Mutating a minibinder against nucleoid-associated protein H0U94_06550

The target is the bacterial nucleoid-associated protein H0U94_06550.

Target sequence: MNIQQMMKQAQQMQERMQKQMADMRVEATSGGGMITVVIDGSKQVHSLTIDPEAVSKDDVEMLQDLILAALNDAHRKVDEAMSKQMQGMMGGMKIPGLS

Starting binder sequence: SDELEREFQKFLGLSDELRAAPDARAATRVGEEIQRQAVRLRRAFRHALRAAGGEDRRLIAEIRDIVERNAPENGNYVALLNL

The two are predicted to dock like this:
Amino acid sequence: MNIQQMMKQAQQMQERMQKQMADMRVEATSGGGMITVVIDGSKQVHSLTIDPEAVSKDDVEMLQDLILAALNDAHRKVDEAMSKQMQGMMGGMKIPGLS
Amino acid sequence: SDELEREFQKFLGLSDELRAAPDARAATRVGEEIQRQAVRLRRAFRHALRAAGGEDRRLIAEIRDIVERNAPENGNYVALLNL
């Protein structure tokens, strides 16, 4: 058994996974589309878009809540995508051809 | 030790097949085989860790941890295959 070769192969698998996660894009919105965020599989934020209609000097708290909601929704979508294997196994009878 | 290397190479080969699957039917078949192979690989890690000592045991445990965090059957890879 070549333990050092196995370590290298495991690290190569890790590097490929990290690249795939960094290439992933998940979009989430809040406020009916007034806020849009895009994050990757590592949850790094790539963009935040704010519709000017969401902006009011008199209600900064609403803008903050909308941004937090969009970010939290994006995080949930990434988490759901990462755990879909378990759901796919349970739902394989309902989605023939995919799992 | 031959068991661990054998089962690890089979697992890597199936992981590559899953990522290269041409359609959903092929991905389902390979995914089912990955689940069975993951059980065999986990057992092989247990056997190797019981037999190993010193630095070899530490390295084998580290390899196991890397595999378990990044394996296709753990959702992290399956989500990416569906994109």

None of these binders has been made or tested, so every structure and every effect on binding is a prediction.

We begin with V39→E/G75→L. The binder's V39, in helix 2, has no lasting contact with the target, and G75, in helix 3, only grazes target M82. The pair is predicted to be favorable for binding and becomes the working design. The binder shifts, and L75 packs against target M17 and M82, while binder Y77 lets go of M17. E39 stays out of the interface. Giving the methionines a nonpolar side chain where glycine offered none is the likelier source of the gain, though neither mutation is tried alone.

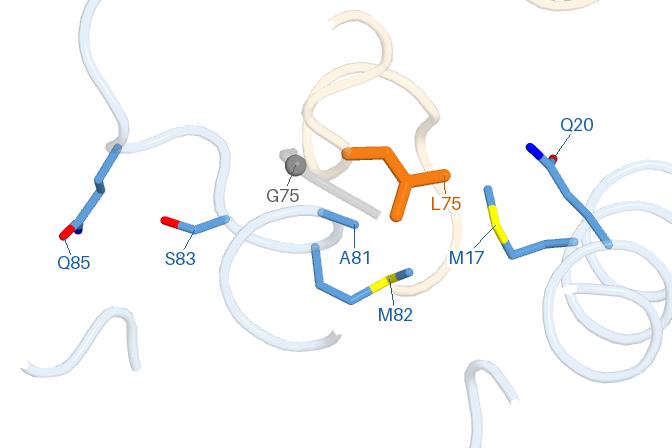
G75→L near target M17 and M82, with the old residue in gray, the new side chain in orange and target residues in blue. These views use one predicted model apiece and draw its polar contacts as dashes; only those that persist from model to model count as bonds in the text.

In I63→L/L75→F, both mutations fall in helix 3, where I63 rests on target M6 and M7, and L75 on target M17 and M82. When the pair is modeled, the complex is destabilized, so the working design stands. L63 keeps the same partners, but the binder moves and F75 merely brushes target M89, while binder E73 takes up contact with target M17. A rigid ring may fit between the methionines less well than leucine does, although the altered branching at 63 could also contribute.

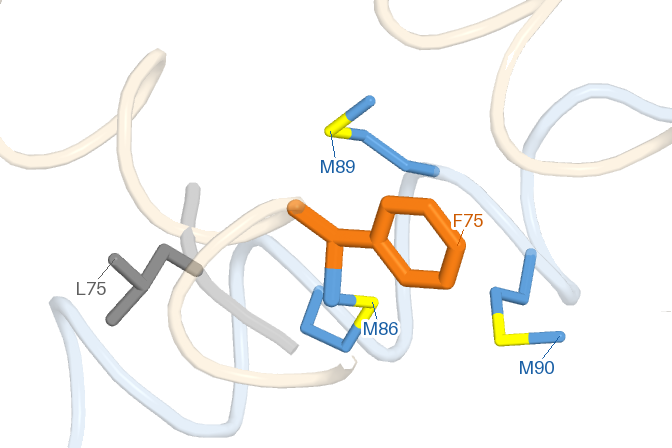
L75→F near target M86, M89 and M90, with the earlier binder superimposed on the new pose.

F8→H changes a helix 1 residue that lies against target M6, Q9 and A10. It leaves a weaker predicted binder and is set aside. H8 holds on to M6 alone, and in the shifted complex binder Q35 meets target M90. Histidine is smaller and more polar than phenylalanine, and probably covers this largely nonpolar patch less well.

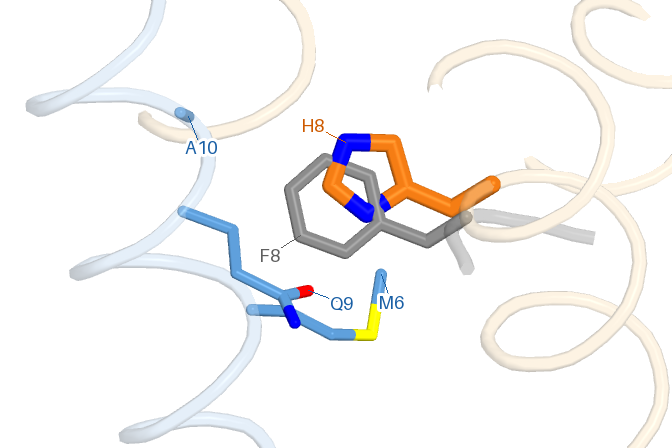
F8→H beside target M6, Q9 and A10.

D56→W/N76→V alters widely separated sites in helix 3. D56 sits against target I3, and N76 both packs against target A81 and shares a backbone hydrogen bond with it. Against the working design, this mutant is predicted to lose heavily on binding. No reliable placement on the target emerges, so there are no new contacts to interpret. Tryptophan may be too bulky, or the branched valine may disturb the local backbone, but the two effects cannot be separated.

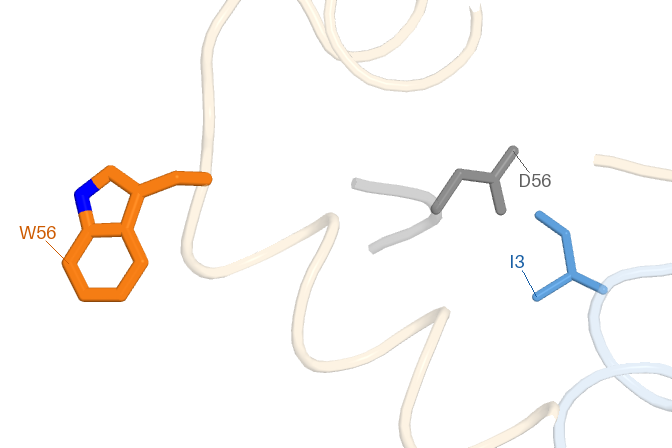
D56→W beside target I3, with the mutant superimposed on the earlier design's pose.

D56→L/E73→K again replaces the binder's aspartate beside target I3, along with a glutamate that lightly touches target K84. The combination is predicted to be strongly unfavorable for binding and is dropped. Here too the binder's position is unresolved. A lysine could repel K84, and the loss of D56, shared with the previous mutant, raises the possibility that its acidic group matters.

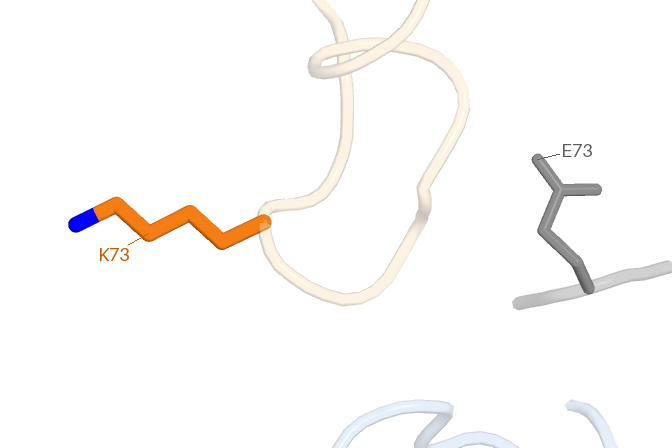
E73→K superimposed on the earlier design's pose, with no target residue near enough to draw.

E5→T shortens a helix 1 side chain that skims target M1, N2, Q5 and M6. In the model, the stability of the complex is essentially unaffected, and E5 stays. T5 packs against M1 and hydrogen bonds to its backbone, and binder F8 and Q9 also reach M1. However, F8 loses target A10, and binder Q9 loses its hydrogen bond to target Q9. The gains and losses plausibly cancel.

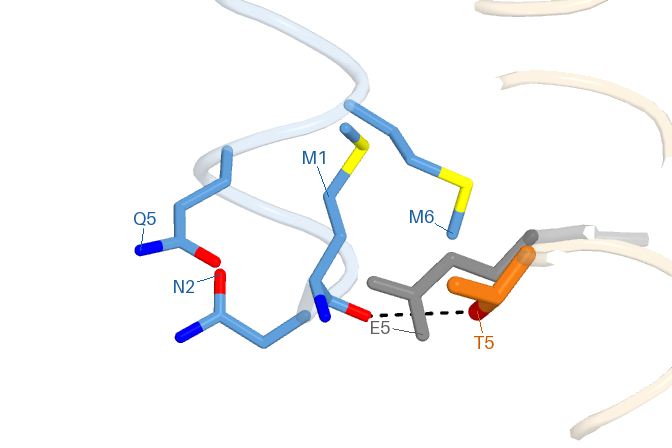
E5→T among target M1, N2, Q5 and M6.

F11→Y/R42→F changes a helix 1 ring that lies on target M13 and a helix 2 arginine close to the similarly charged target K84. The pair leaves a much weaker predicted binder and is not kept. No dependable bound arrangement is found. Any relief of charge repulsion is apparently outweighed, perhaps by the cost of burying tyrosine's hydroxyl or by a poor fit of the new ring at 42.

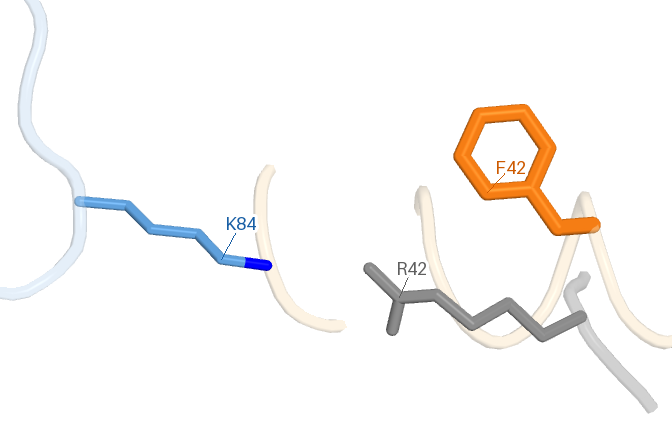
R42→F near target K84, with the mutant overlaid on the earlier design's pose.

E62→K reverses the charge of a helix 3 residue that leans on target M7. It likely ties with the working design on predicted binding, so E62 remains. K62 makes the same contact, which suggests that the methionine uses the hydrocarbon stem of either side chain and is indifferent to the charge at its tip.

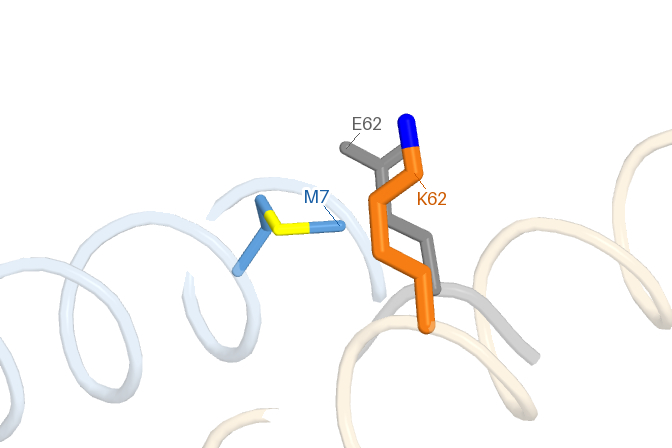
E62→K beside target M7.

N82→I sits near the binder's C terminus, where the asparagine has no persistent target partner. The mutation is predicted to be neutral for binding and is not carried forward. Isoleucine finds no persistent partner either, so its extra nonpolar surface presumably goes unused.

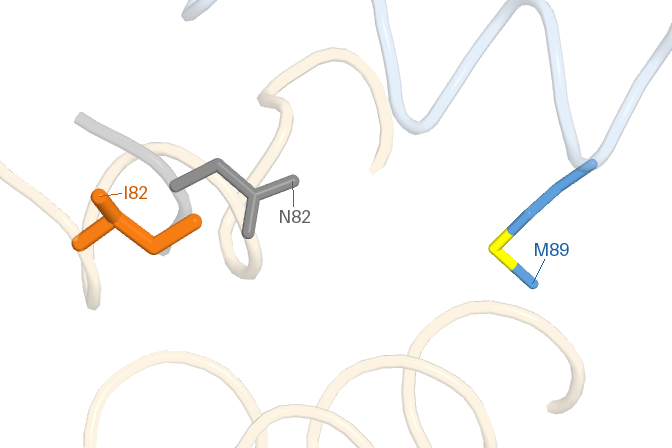
N82→I with target M89.

F8→M/Q9→D changes neighbors in helix 1. Binder F8 covers target M6, Q9 and A10, and binder Q9 hydrogen bonds to target Q9. When the pair is modeled, the complex is about as stable as before, and the working design is unchanged. Despite a shift in position, M8 keeps the ring's partners and D9 keeps the hydrogen bond, while binder V67 gains target A10. Set beside the histidine mutant, this suggests that position 8 needs nonpolar bulk more than it needs a ring.

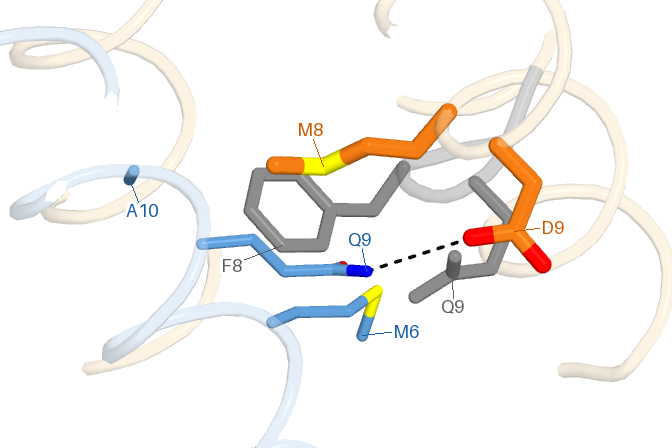
F8→M/Q9→D facing target M6, Q9 and A10.

L4→E/A79→R puts charges at two nonpolar binder sites: L4 in helix 1, which nestles against target M1 and M6, and A79 in helix 3, which touches target E80. The result is a weaker predicted binder, and both mutations are discarded. The binder shifts, E4 retains only a glancing contact with M1, and R79 forms no lasting interaction, even with the oppositely charged E80. Lost packing at either site could explain the decline.

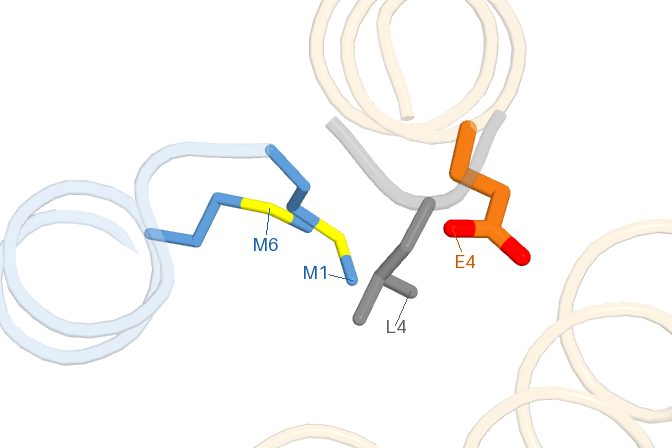
L4→E near target M1 and M6.

N76→K replaces the helix 3 asparagine that rests on target A81 and bonds to it backbone to backbone. Against the working design, it likely wins on predicted binding, and it is carried forward. The binder settles into a new position, with K76 lying along target M21 and M82 and hydrogen bonding to the backbone of target G41. Binder S15, E73 and L75 pick up target M13, M17 and M89, respectively, while binder N70 leaves target Q14. Lysine seems to suit the site because its long carbon chain can pack between methionines while its amine can reach a backbone carbonyl.

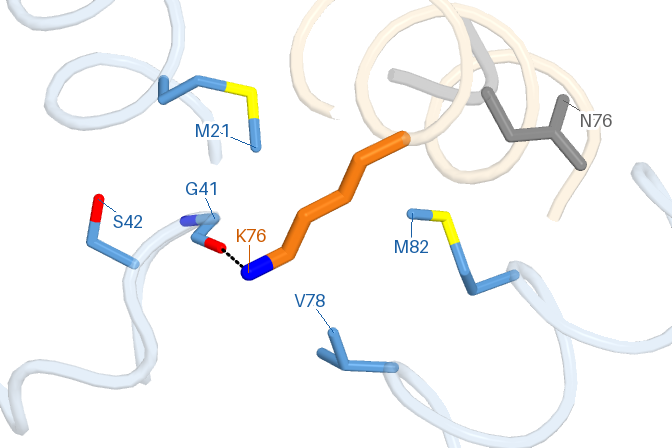
N76→K near target M21, G41 and M82, with the earlier binder superimposed on the new pose.

I63→M/V78→L lengthens two helix 3 side chains. I63 packs against target M6 and M7, whereas binder V78 just reaches target Q85. The modeled complex is destabilized, so neither mutation is kept. Yet M63 retains both partners, L78 packs against target Q85 and M89, and binder E5 gains target M6. The contacts do not explain the loss, a reminder that touching more of the target need not improve a design.

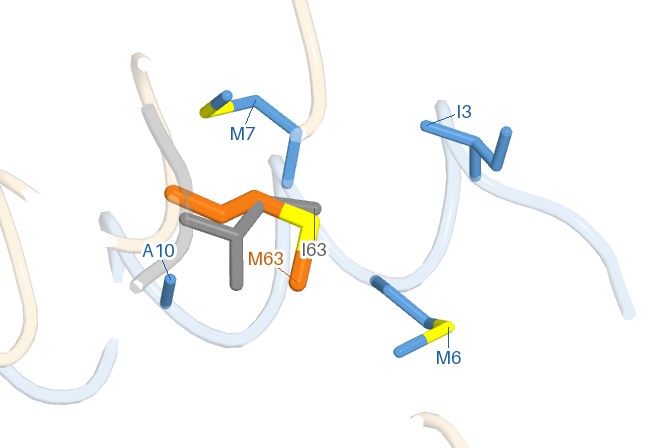
I63→M among target I3, M6, M7 and A10.

D56→E extends the binder's acidic side chain next to target I3 by one carbon. It leaves an about equally good predicted binder, and D56 is retained. E56 still lies against I3. This tolerance fits a preference for an acidic or polar residue here, though it does not prove one, since tryptophan and leucine each came with a second mutation.

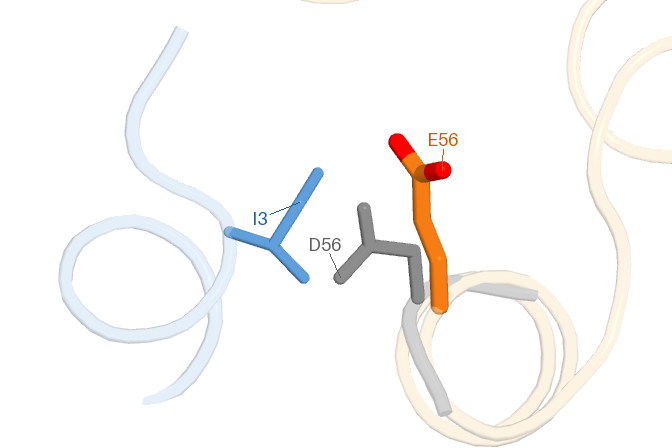
D56→E beside target I3.

V67→R/V78→L replaces two helix 3 valines that make only faint contact, with target M13 and Q85 respectively. Against the working design, the pair likely loses by a wide margin on predicted binding and is rejected. The model cannot place this binder with confidence. V78→L also appeared in a mutant that suffered less, so suspicion falls on R67, which would bring a large charged group toward a methionine surface.

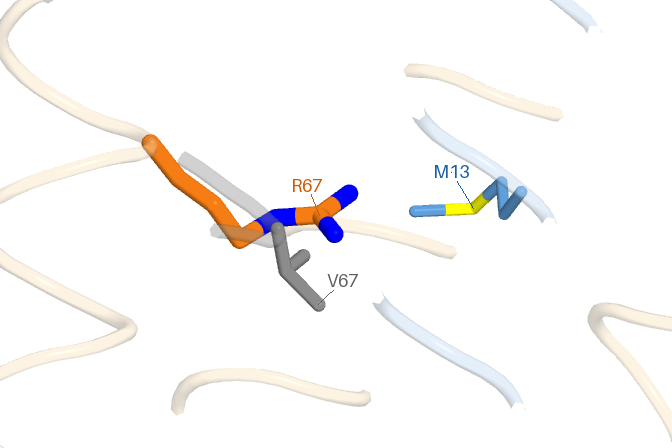
V67→R near target M13, with the mutant overlaid on the earlier design's pose.

In T28→H/E73→Y, the helix 2 threonine grazes target Q85, and the helix 3 glutamate now lies on target M17. The pair is predicted to be unfavorable for binding, leaving the working design as it is. H28 still grazes Q85 and Y73 still lies on M17, so the contacts offer no clear cause.

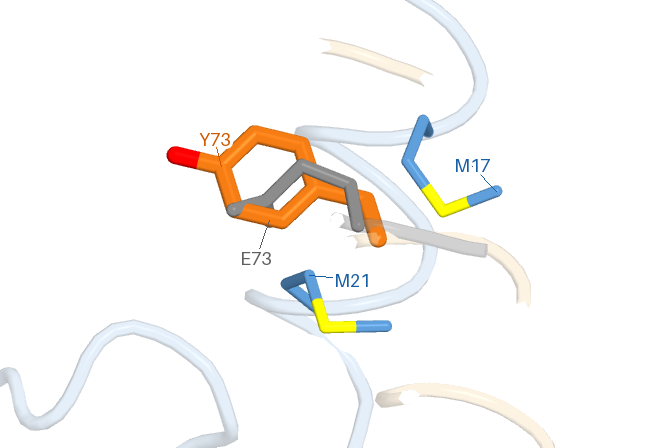
E73→Y near target M17 and M21.

V30→T introduces a hydroxyl at a helix 2 position with no sustained target contact. When it is modeled, the complex is essentially unaffected, and V30 stays. Threonine also remains outside the interface, and its similar shape probably makes the exchange easy to accommodate.

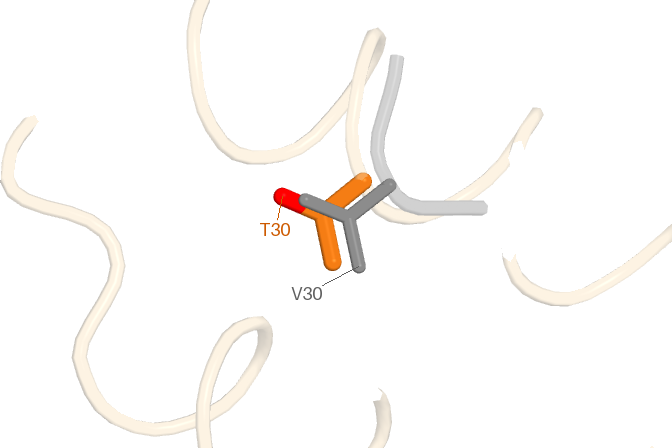
V30→T, with no target residue near enough to draw.

P72→V/N74→M changes two helix 3 residues that lightly touch target M82 and M17, respectively. The pair yields a stronger predicted binder and becomes the working design. V72 packs against I95 in the target's C-terminal loop, and M74 against target M13 and M17. Binder N70 gains target M17 and binder L80 gains target M21, while binder E73 and A79 release target M17 and A81. Both mutations turn marginal contacts into nonpolar packing, and removing proline may also ease the helix, so neither can take sole credit.

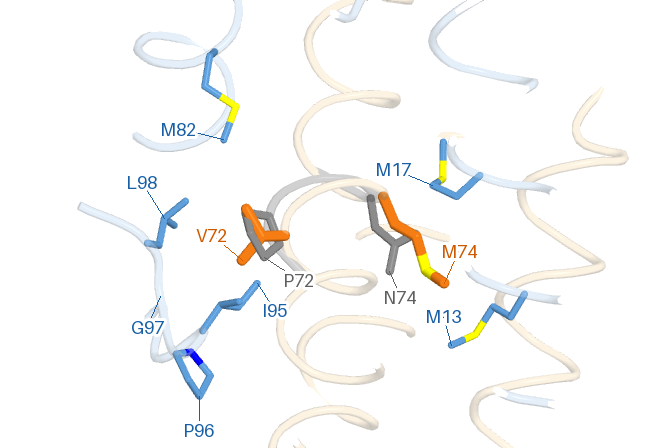
P72→V/N74→M with target M13, M17, M82 and I95.

A26→D/L80→A pairs a helix 2 site that has no regular target contact with a helix 3 leucine set among target M21, M24, G41 and V78. Against the working design, this mutant likely loses on predicted binding and is not adopted. A80 reaches only M24, and new contacts from binder A79 to target A81 and from binder L83 to target K77 do not make up the difference. Emptying the space that leucine filled is the most plausible cause, although D26 may contribute.

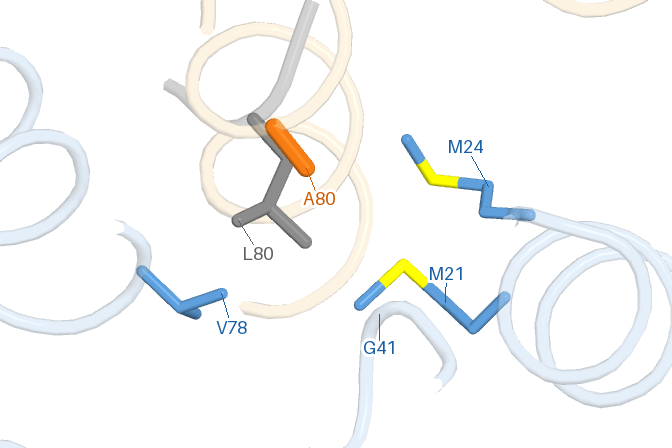
L80→A among target M21, M24, G41 and V78.

The best design overall carries V39→E/P72→V/N74→M/G75→L/N76→K. It is predicted to bind far better than the starting design, and its interface is modeled with confidence.

Final binder sequence: SDELEREFQKFLGLSDELRAAPDARAATRVGEEIQRQAERLRRAFRHALRAAGGEDRRLIAEIRDIVERNAVEMLKYVALLNL

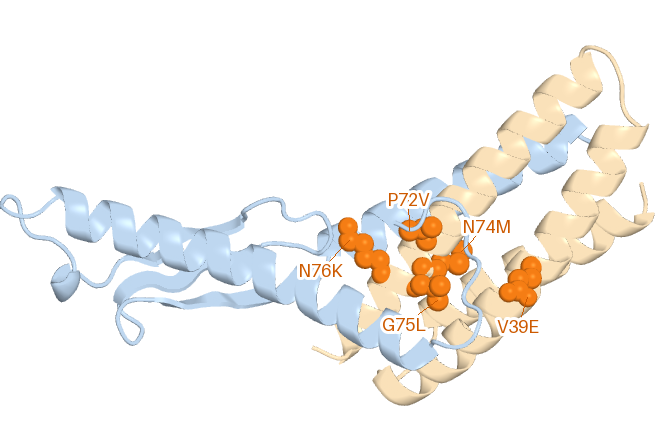
The whole final complex, with the target in pale blue, the binder in pale orange and the side chains that differ from the start as orange spheres.

The predictions favor a binder that covers this target's methionine-rich helices with well-fitted nonpolar side chains. At one end, binder L4, F8 and I63 cover target M1, M6, M7 and A10, with binder L59 and I60 on target I3 and binder F11 and L12 on target M13. Position 8 appears to need a sizable nonpolar residue, either phenylalanine or, alongside Q9→D, methionine. Isoleucine remains the safest choice at 63, and aspartate or glutamate at 56, while 62 accepts a long side chain of either charge.

The predicted gains cluster late in helix 3. The favored binder has valine at 72 against target I95, methionine at 74 against target M13 and M17, and leucine at 75, which ends up against target M86 and I95. Lysine at 76, the only improvement isolated by a single mutation, lies along target M21 and M82, although its hydrogen bond to G41 is not seen in the final complex. Binder Y77 and L80 extend the packing over target M21 and M24.

The predictions argue against histidine at 8. Less certainly, because these mutations came in pairs, they discourage charges at 4, 67 and 79, large nonpolar residues at 56, tyrosine at 11, aromatic rings at 73 and 75, leucine at 78 and a small side chain at 80. Changes away from the interface, as at 30 and 82, make little difference. What the models favor most is keeping the existing packing while giving residues that fall just short of the target a flexible or modestly sized side chain that can reach its nonpolar surface.